Substitutions in a minibinder against a phosphopantetheine-binding protein

The binder covers a mostly helical patch on a phosphopantetheine-binding protein from Eubacteriales, where hydrophobic side chains lie alongside serines and lysines.

Target sequence, possibly one domain of the protein: MLNDDKKCEVTESCQLSTTEQELIKIWGEDQIFDSDAIQVNDNFFELGGNSIIAIKIIVRIKTYFGIALSPKILFEAPTVAELATVVDRLIGPSDNLNKDEVREEFEI

Starting minibinder, 82 residues: SSDEALAAAEKAFNDAAGKAIIIIMENEDAEDNEEYREALAEIRRLAKKVTKKTIEEVKEVAEEVGAEELIEIFEEMIEELS

Computed backbone of the complex, before any changes:
Amino acid sequence: MLNDDKKCEVTESCQLSTTEQELIKIWGEDQIFDSDAIQVNDNFFELGGNSIIAIKIIVRIKTYFGIALSPKILFEAPTVAELATVVDRLIGPSDNLNKDEVREEFEI
Amino acid sequence: SSDEALAAAEKAFNDAAGKAIIIIMENEDAEDNEEYREALAEIRRLAKKVTKKTIEEVKEVAEEVGAEELIEIFEEMIEELS
């Protein structure tokens, strides 16, 4: 019962969410981190992140997803998986058909 | 040695600069914020202990978020080192 189920191991066909894939790209841009070495459960601060890097990531999240986050969110959600959950909550339900999902449930 | 002192100073500078920028991002009246003023004092203390490149890199982040007061402070520091 170790943490194997929650961890995306290093594979090319890893089943990352779209948001997780974009966040890995963001974390790897401009030599911030080595994108080939990022695992979705790796801690931002253990990878060498700091406040300046956190700000860069948040600015890019705003550019890519159109949402504004405080850089302090990386203290609360320091992994790609956790940060993707935060981002999905802010854009997935709004831009995806989650609202339509409820309406379609009561179509007849 | 001097390389280790430089690395420590740059870490401290990045930490203080990051704190100041975050306070600006979260508070429009940052200039009256005590933590912000403390971070500015630390930035100024460390400015002569870090490289011009380090200050330029942090200035670019301040520009990305529109932290105009910090941009002016960093430009002044860069000119002093030039």

All structures and rankings here are predictions, not measurements.

At the start, binder I21, I22 and M25 in helix 1 rest against target I55, and the latter two also reach target P71. Binder E26 makes polar contacts with target S70 and K72. In helix 3, binder V58 meets target I52, and binder V61 meets target I55 and K56. Each mutant is built on and compared with the reference, the best design so far, and only one that ranks better passes on its substitutions.

E64Y replaces a helix 3 glutamate that grazes target V59. The mutant ranks worse. The tyrosine does pack against V59, but this may not repay the loss of a negative charge near target K56 and R60.

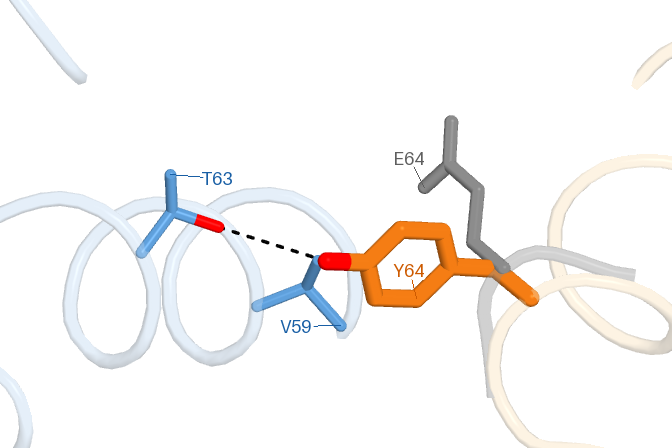
E64Y near target V59 and T63, with the old side chain in gray, the new one in orange and target residues in blue. These views use one predicted model apiece and draw its polar contacts as dashes; a bond that most other predictions lack is treated as absent in the text.

V65A shortens the next residue of helix 3, which lightly touches target I55 and V59. The result is a predicted gain, and A65 enters the reference. Alanine keeps the same faint contacts, so they do not explain the gain; a smaller side chain may let the helix settle more comfortably.

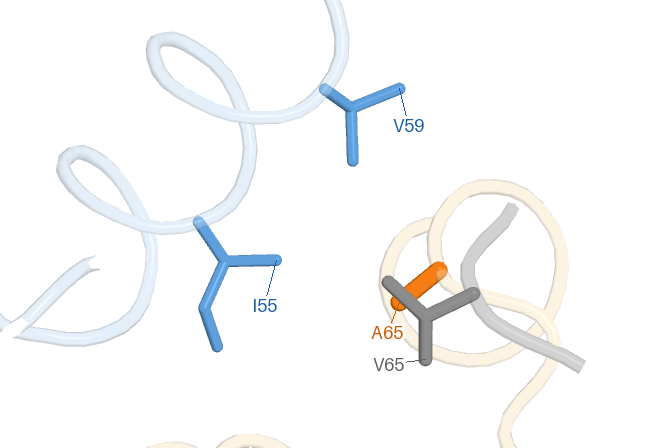
V65A beside target I55 and V59.

I21F/M25P changes two helix 1 residues that lie against target I55, with M25 also covering target P71. This mutant ranks far worse. F21 reaches target I52 and I55, but P25 holds no lasting contact, and binder I22 loses its packing on I55 and P71. Proline probably distorts the helix, although its effect cannot be separated from that of the phenylalanine.

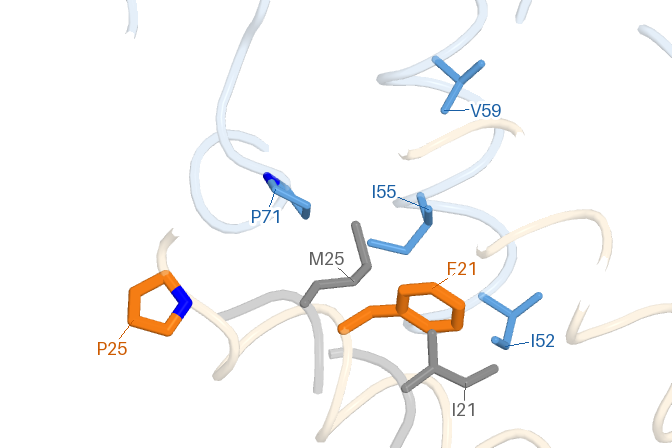
I21F/M25P with target I52, I55, V59 and P71.

E64V puts a small hydrophobic residue in place of the glutamate at the edge of target V59. The outcome is a predicted loss. Valine also only brushes V59, and as with tyrosine, removing the charge is a plausible cost.

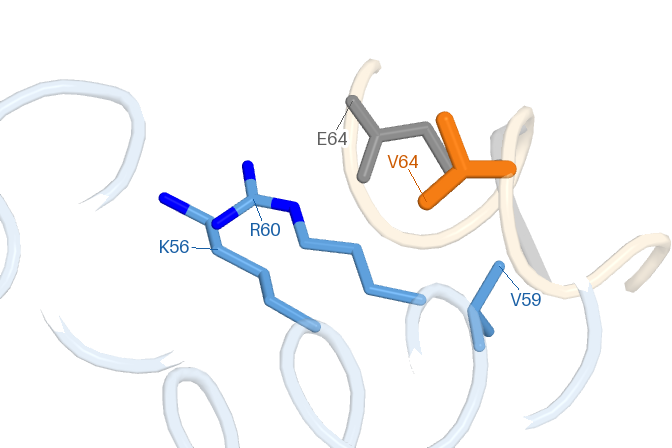
E64V near target K56, V59 and R60.

G18Q adds a side chain in helix 1, where glycine just reaches target S51, I52 and I55. A large predicted loss follows, and the binder can no longer be placed reliably on the target. The helix probably passes too close to the surface here to leave room for glutamine.

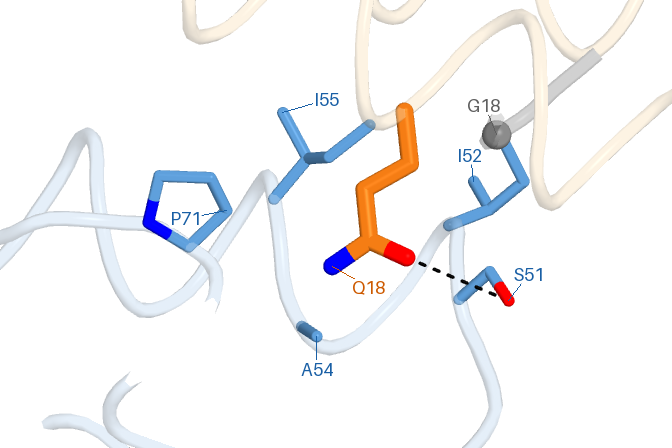
G18Q with target S51, I52, A54, I55 and P71.

K19Q/E26D alters helix 1, where K19 skims target S51, and E26 hydrogen-bonds to target S70 while packing and forming a salt bridge with target K72. The pair ranks better and is carried forward. Q19 still skims S51, and D26 keeps the hydrogen bond but lacks the K72 contacts in this model. The shorter acid may fit better beside S70, or losing a lysine may help near a positively charged surface; neither substitution is tested alone.

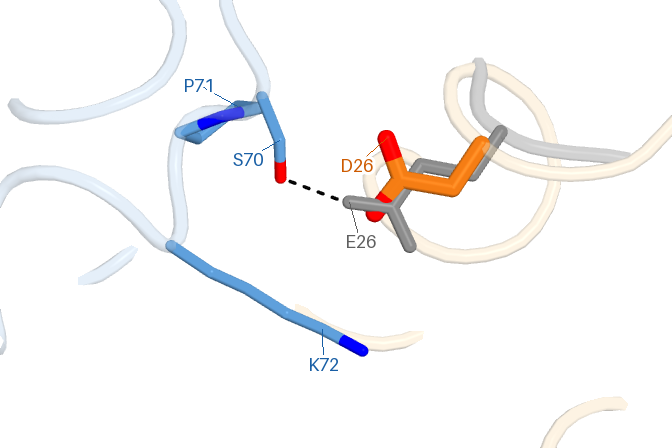
E26D beside target S70, P71 and K72.

N14F replaces a helix 1 asparagine in marginal contact with target I52. It ranks worse, even though both F14 and binder V58 now pack against I52. The added contacts do not account for the result.

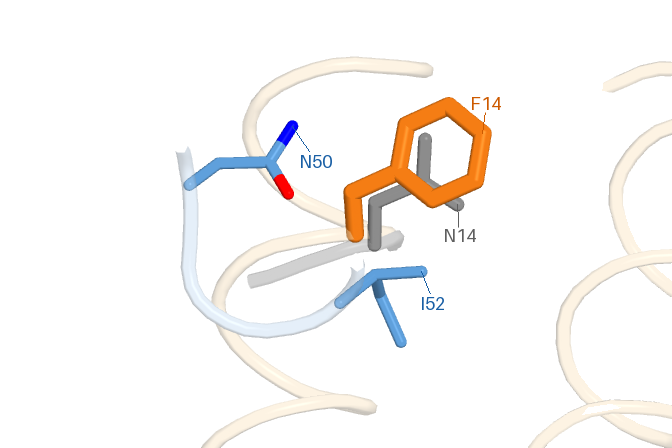
N14F near target N50 and I52.

N14T/E64Y changes two rim residues that lightly touch target I52 and V59, respectively. The predicted loss is large. T14 sits against I52, while Y64 lies across target K56, V59 and R60 and hydrogen-bonds to R60. Earlier substitutions at each position also rank worse, so both may contribute, and again a wider footprint brings no predicted benefit.

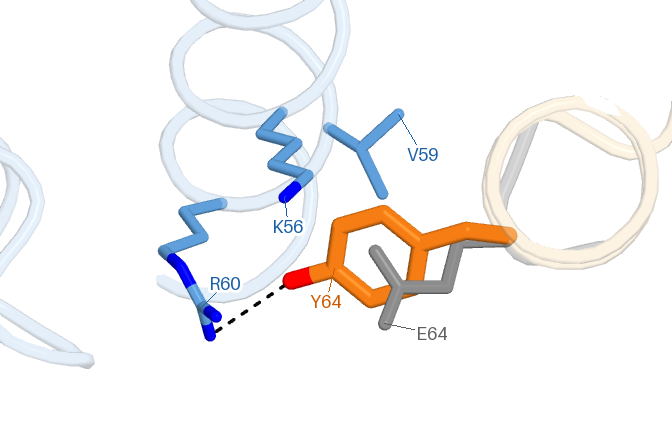
E64Y with target K56, V59 and R60.

D26E/A65V restores two starting residues, where D26 hydrogen-bonds to target S70 and A65 grazes target I55 and V59. The mutant ranks worse. E26 keeps that bond and regains its packing and salt bridge with target K72, V65 stays marginal, and binder V58 meets target I52. The loss agrees with the earlier advantage of alanine at 65, so it leaves the choice of acid at 26 unsettled.

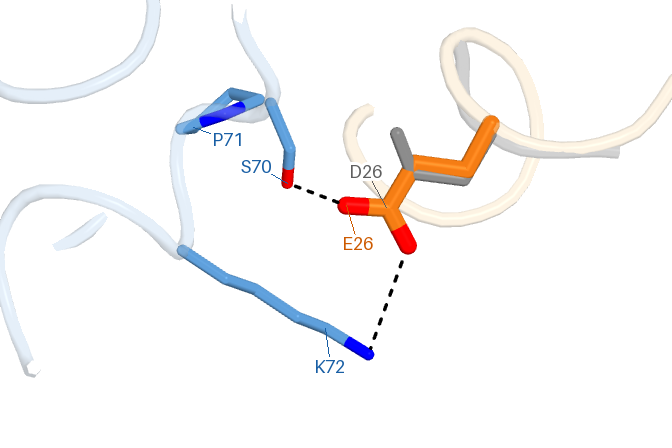
D26E beside target S70, P71 and K72.

I22F enlarges a helix 1 residue nestled among target I55, P71 and K72. It ranks far worse. The ring lies on target S70 and P71, giving up I55 and K72, and binder D26 loses its hydrogen bond to S70, although binder V58 gains contact with target I52. Phenylalanine seems too bulky for the space that isoleucine fills.

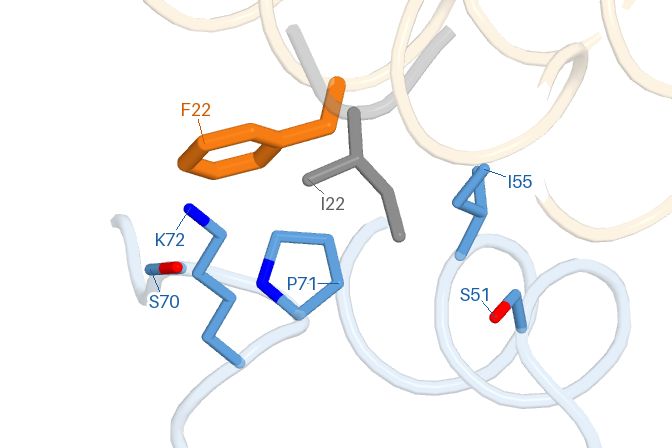
I22F with target S51, I55, S70, P71 and K72.

E38R/L81A changes residues in helices 2 and 4 that have no persistent contact with the target. It gives a predicted gain and becomes the reference. Neither new residue engages the target, so any effect is presumably indirect, perhaps through the binder's fold or charge, and cannot be assigned to either one.

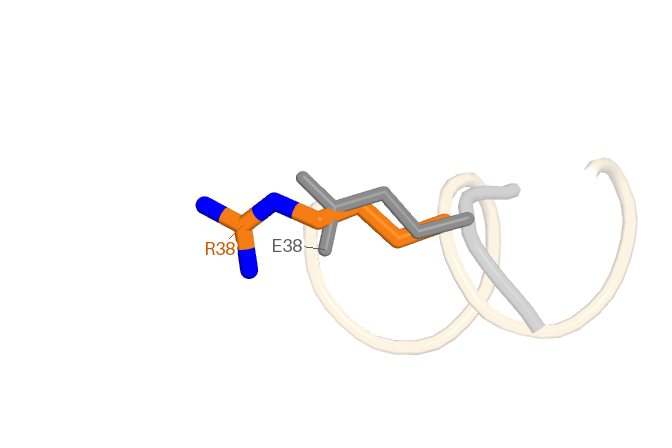
E38R, with no target residue close enough to draw.

T51S/I71V trims a binder loop residue and a helix 4 residue, both off the interface. This is a predicted loss. The new residues stay clear of the target, while binder N14 and V58 come to rest on target I52, which may reflect a small shift in the helical bundle.

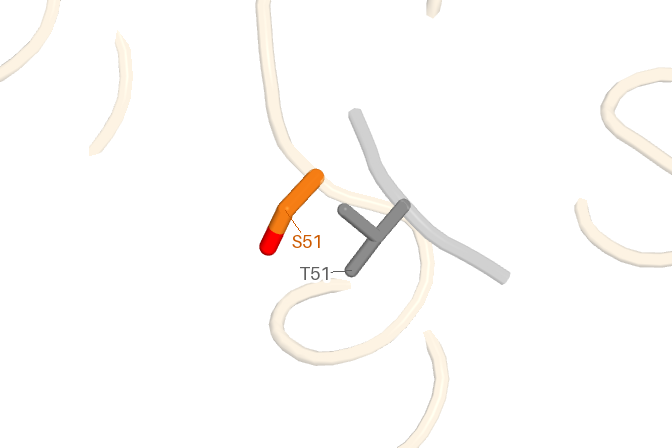
Binder T51S, with no target residue in drawing range.

R44Y/E69K replaces charged residues in helices 2 and 4, neither in regular contact with the target. The mutant ranks worse. The replacements form no lasting target contacts either, so the interface offers no explanation.

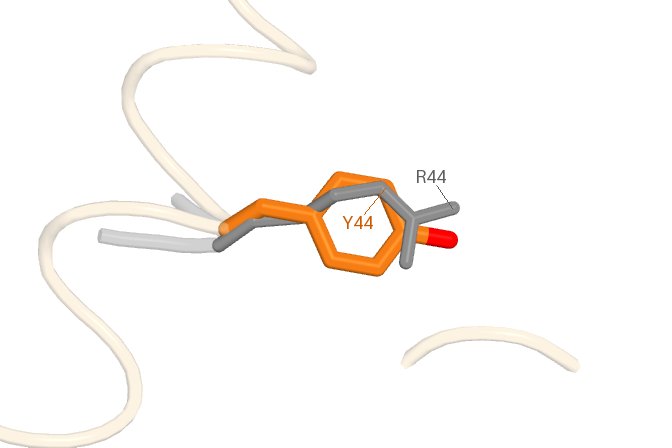
R44Y, with no target residue near enough to show.

I71V, now alone, shortens the helix 4 isoleucine away from the interface. It ranks worse, so this predicted loss does not require T51S. Valine also stays off the target, and may support the binder's own packing less well.

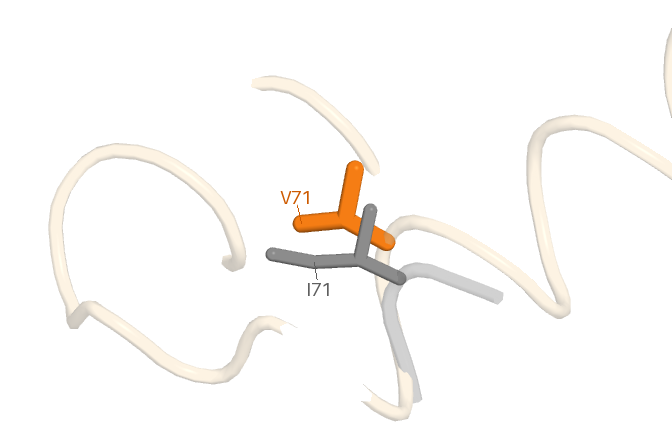
Binder I71V, with no target residue close enough to draw.

E28P/L70A changes a binder loop glutamate and a helix 4 leucine, neither of which holds on to the target. The result is a predicted loss, with no new target contacts. A stiffened loop or weaker internal packing could be responsible.

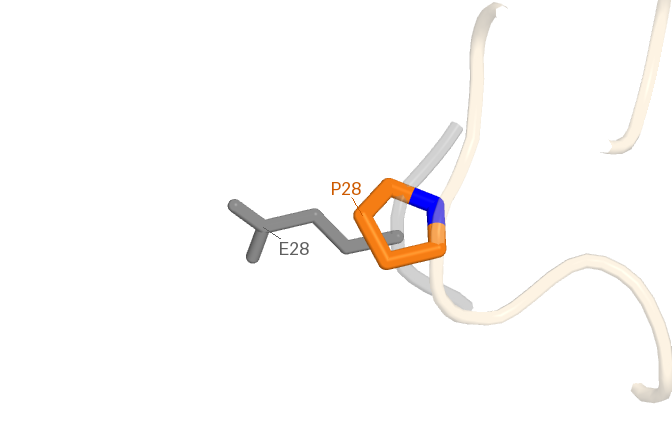
E28P, with no target residue in drawing range.

I21D/A65L replaces the isoleucine resting on target I55 and the alanine bordering target I55 and V59. It ranks far worse, and no dependable bound arrangement emerges. A charge on a hydrophobic patch and extra bulk at a position that favors alanine are both plausible causes.

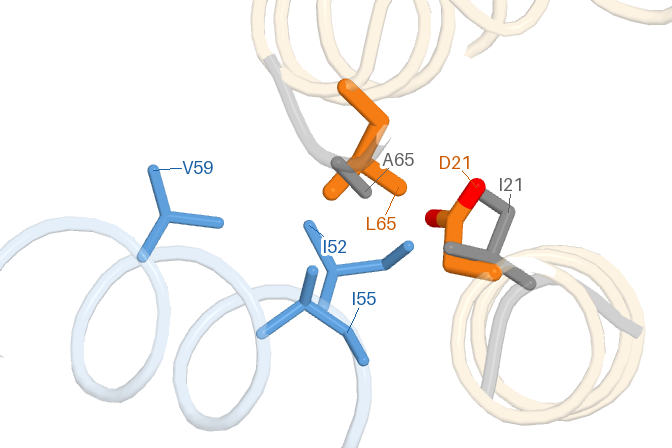
I21D/A65L with target I52, I55 and V59.

The best design overall carries K19Q/E26D/E38R/V65A/L81A. It ranks far better than the start, and its interface is predicted with confidence.

Final sequence: SSDEALAAAEKAFNDAAGQAIIIIMDNEDAEDNEEYRRALAEIRRLAKKVTKKTIEEVKEVAEEAGAEELIEIFEEMIEEAS

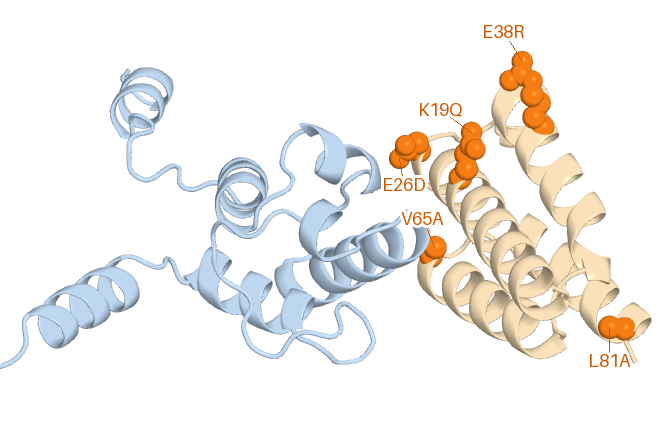
The final complex, with the target in pale blue, the binder in pale orange and side chains that differ from the start as orange spheres.

The predictions favor a compact hydrophobic contact centered on target I55. Binder I21, I22, M25 and V61 all pack there, and I22 and M25 extend to target P71. Medium-sized, nonaromatic side chains on intact helices appear to suit this patch. Beside it, an acid at binder position 26 hydrogen-bonds to target S70, and in the final model D26 also forms a salt bridge with target K72.

Around this core, the predictions favor keeping the binder small at G18 and A65, polar at N14 and acidic at E64. They argue against an aromatic ring at 22, against hydrophobic rim substitutions that merely add contact and, on the evidence of paired substitutions only, against a charge at 21 or a proline at 25. Positions off the interface also move the ranking: binder I71 is favored over valine, and E38R/L81A is favored as a pair.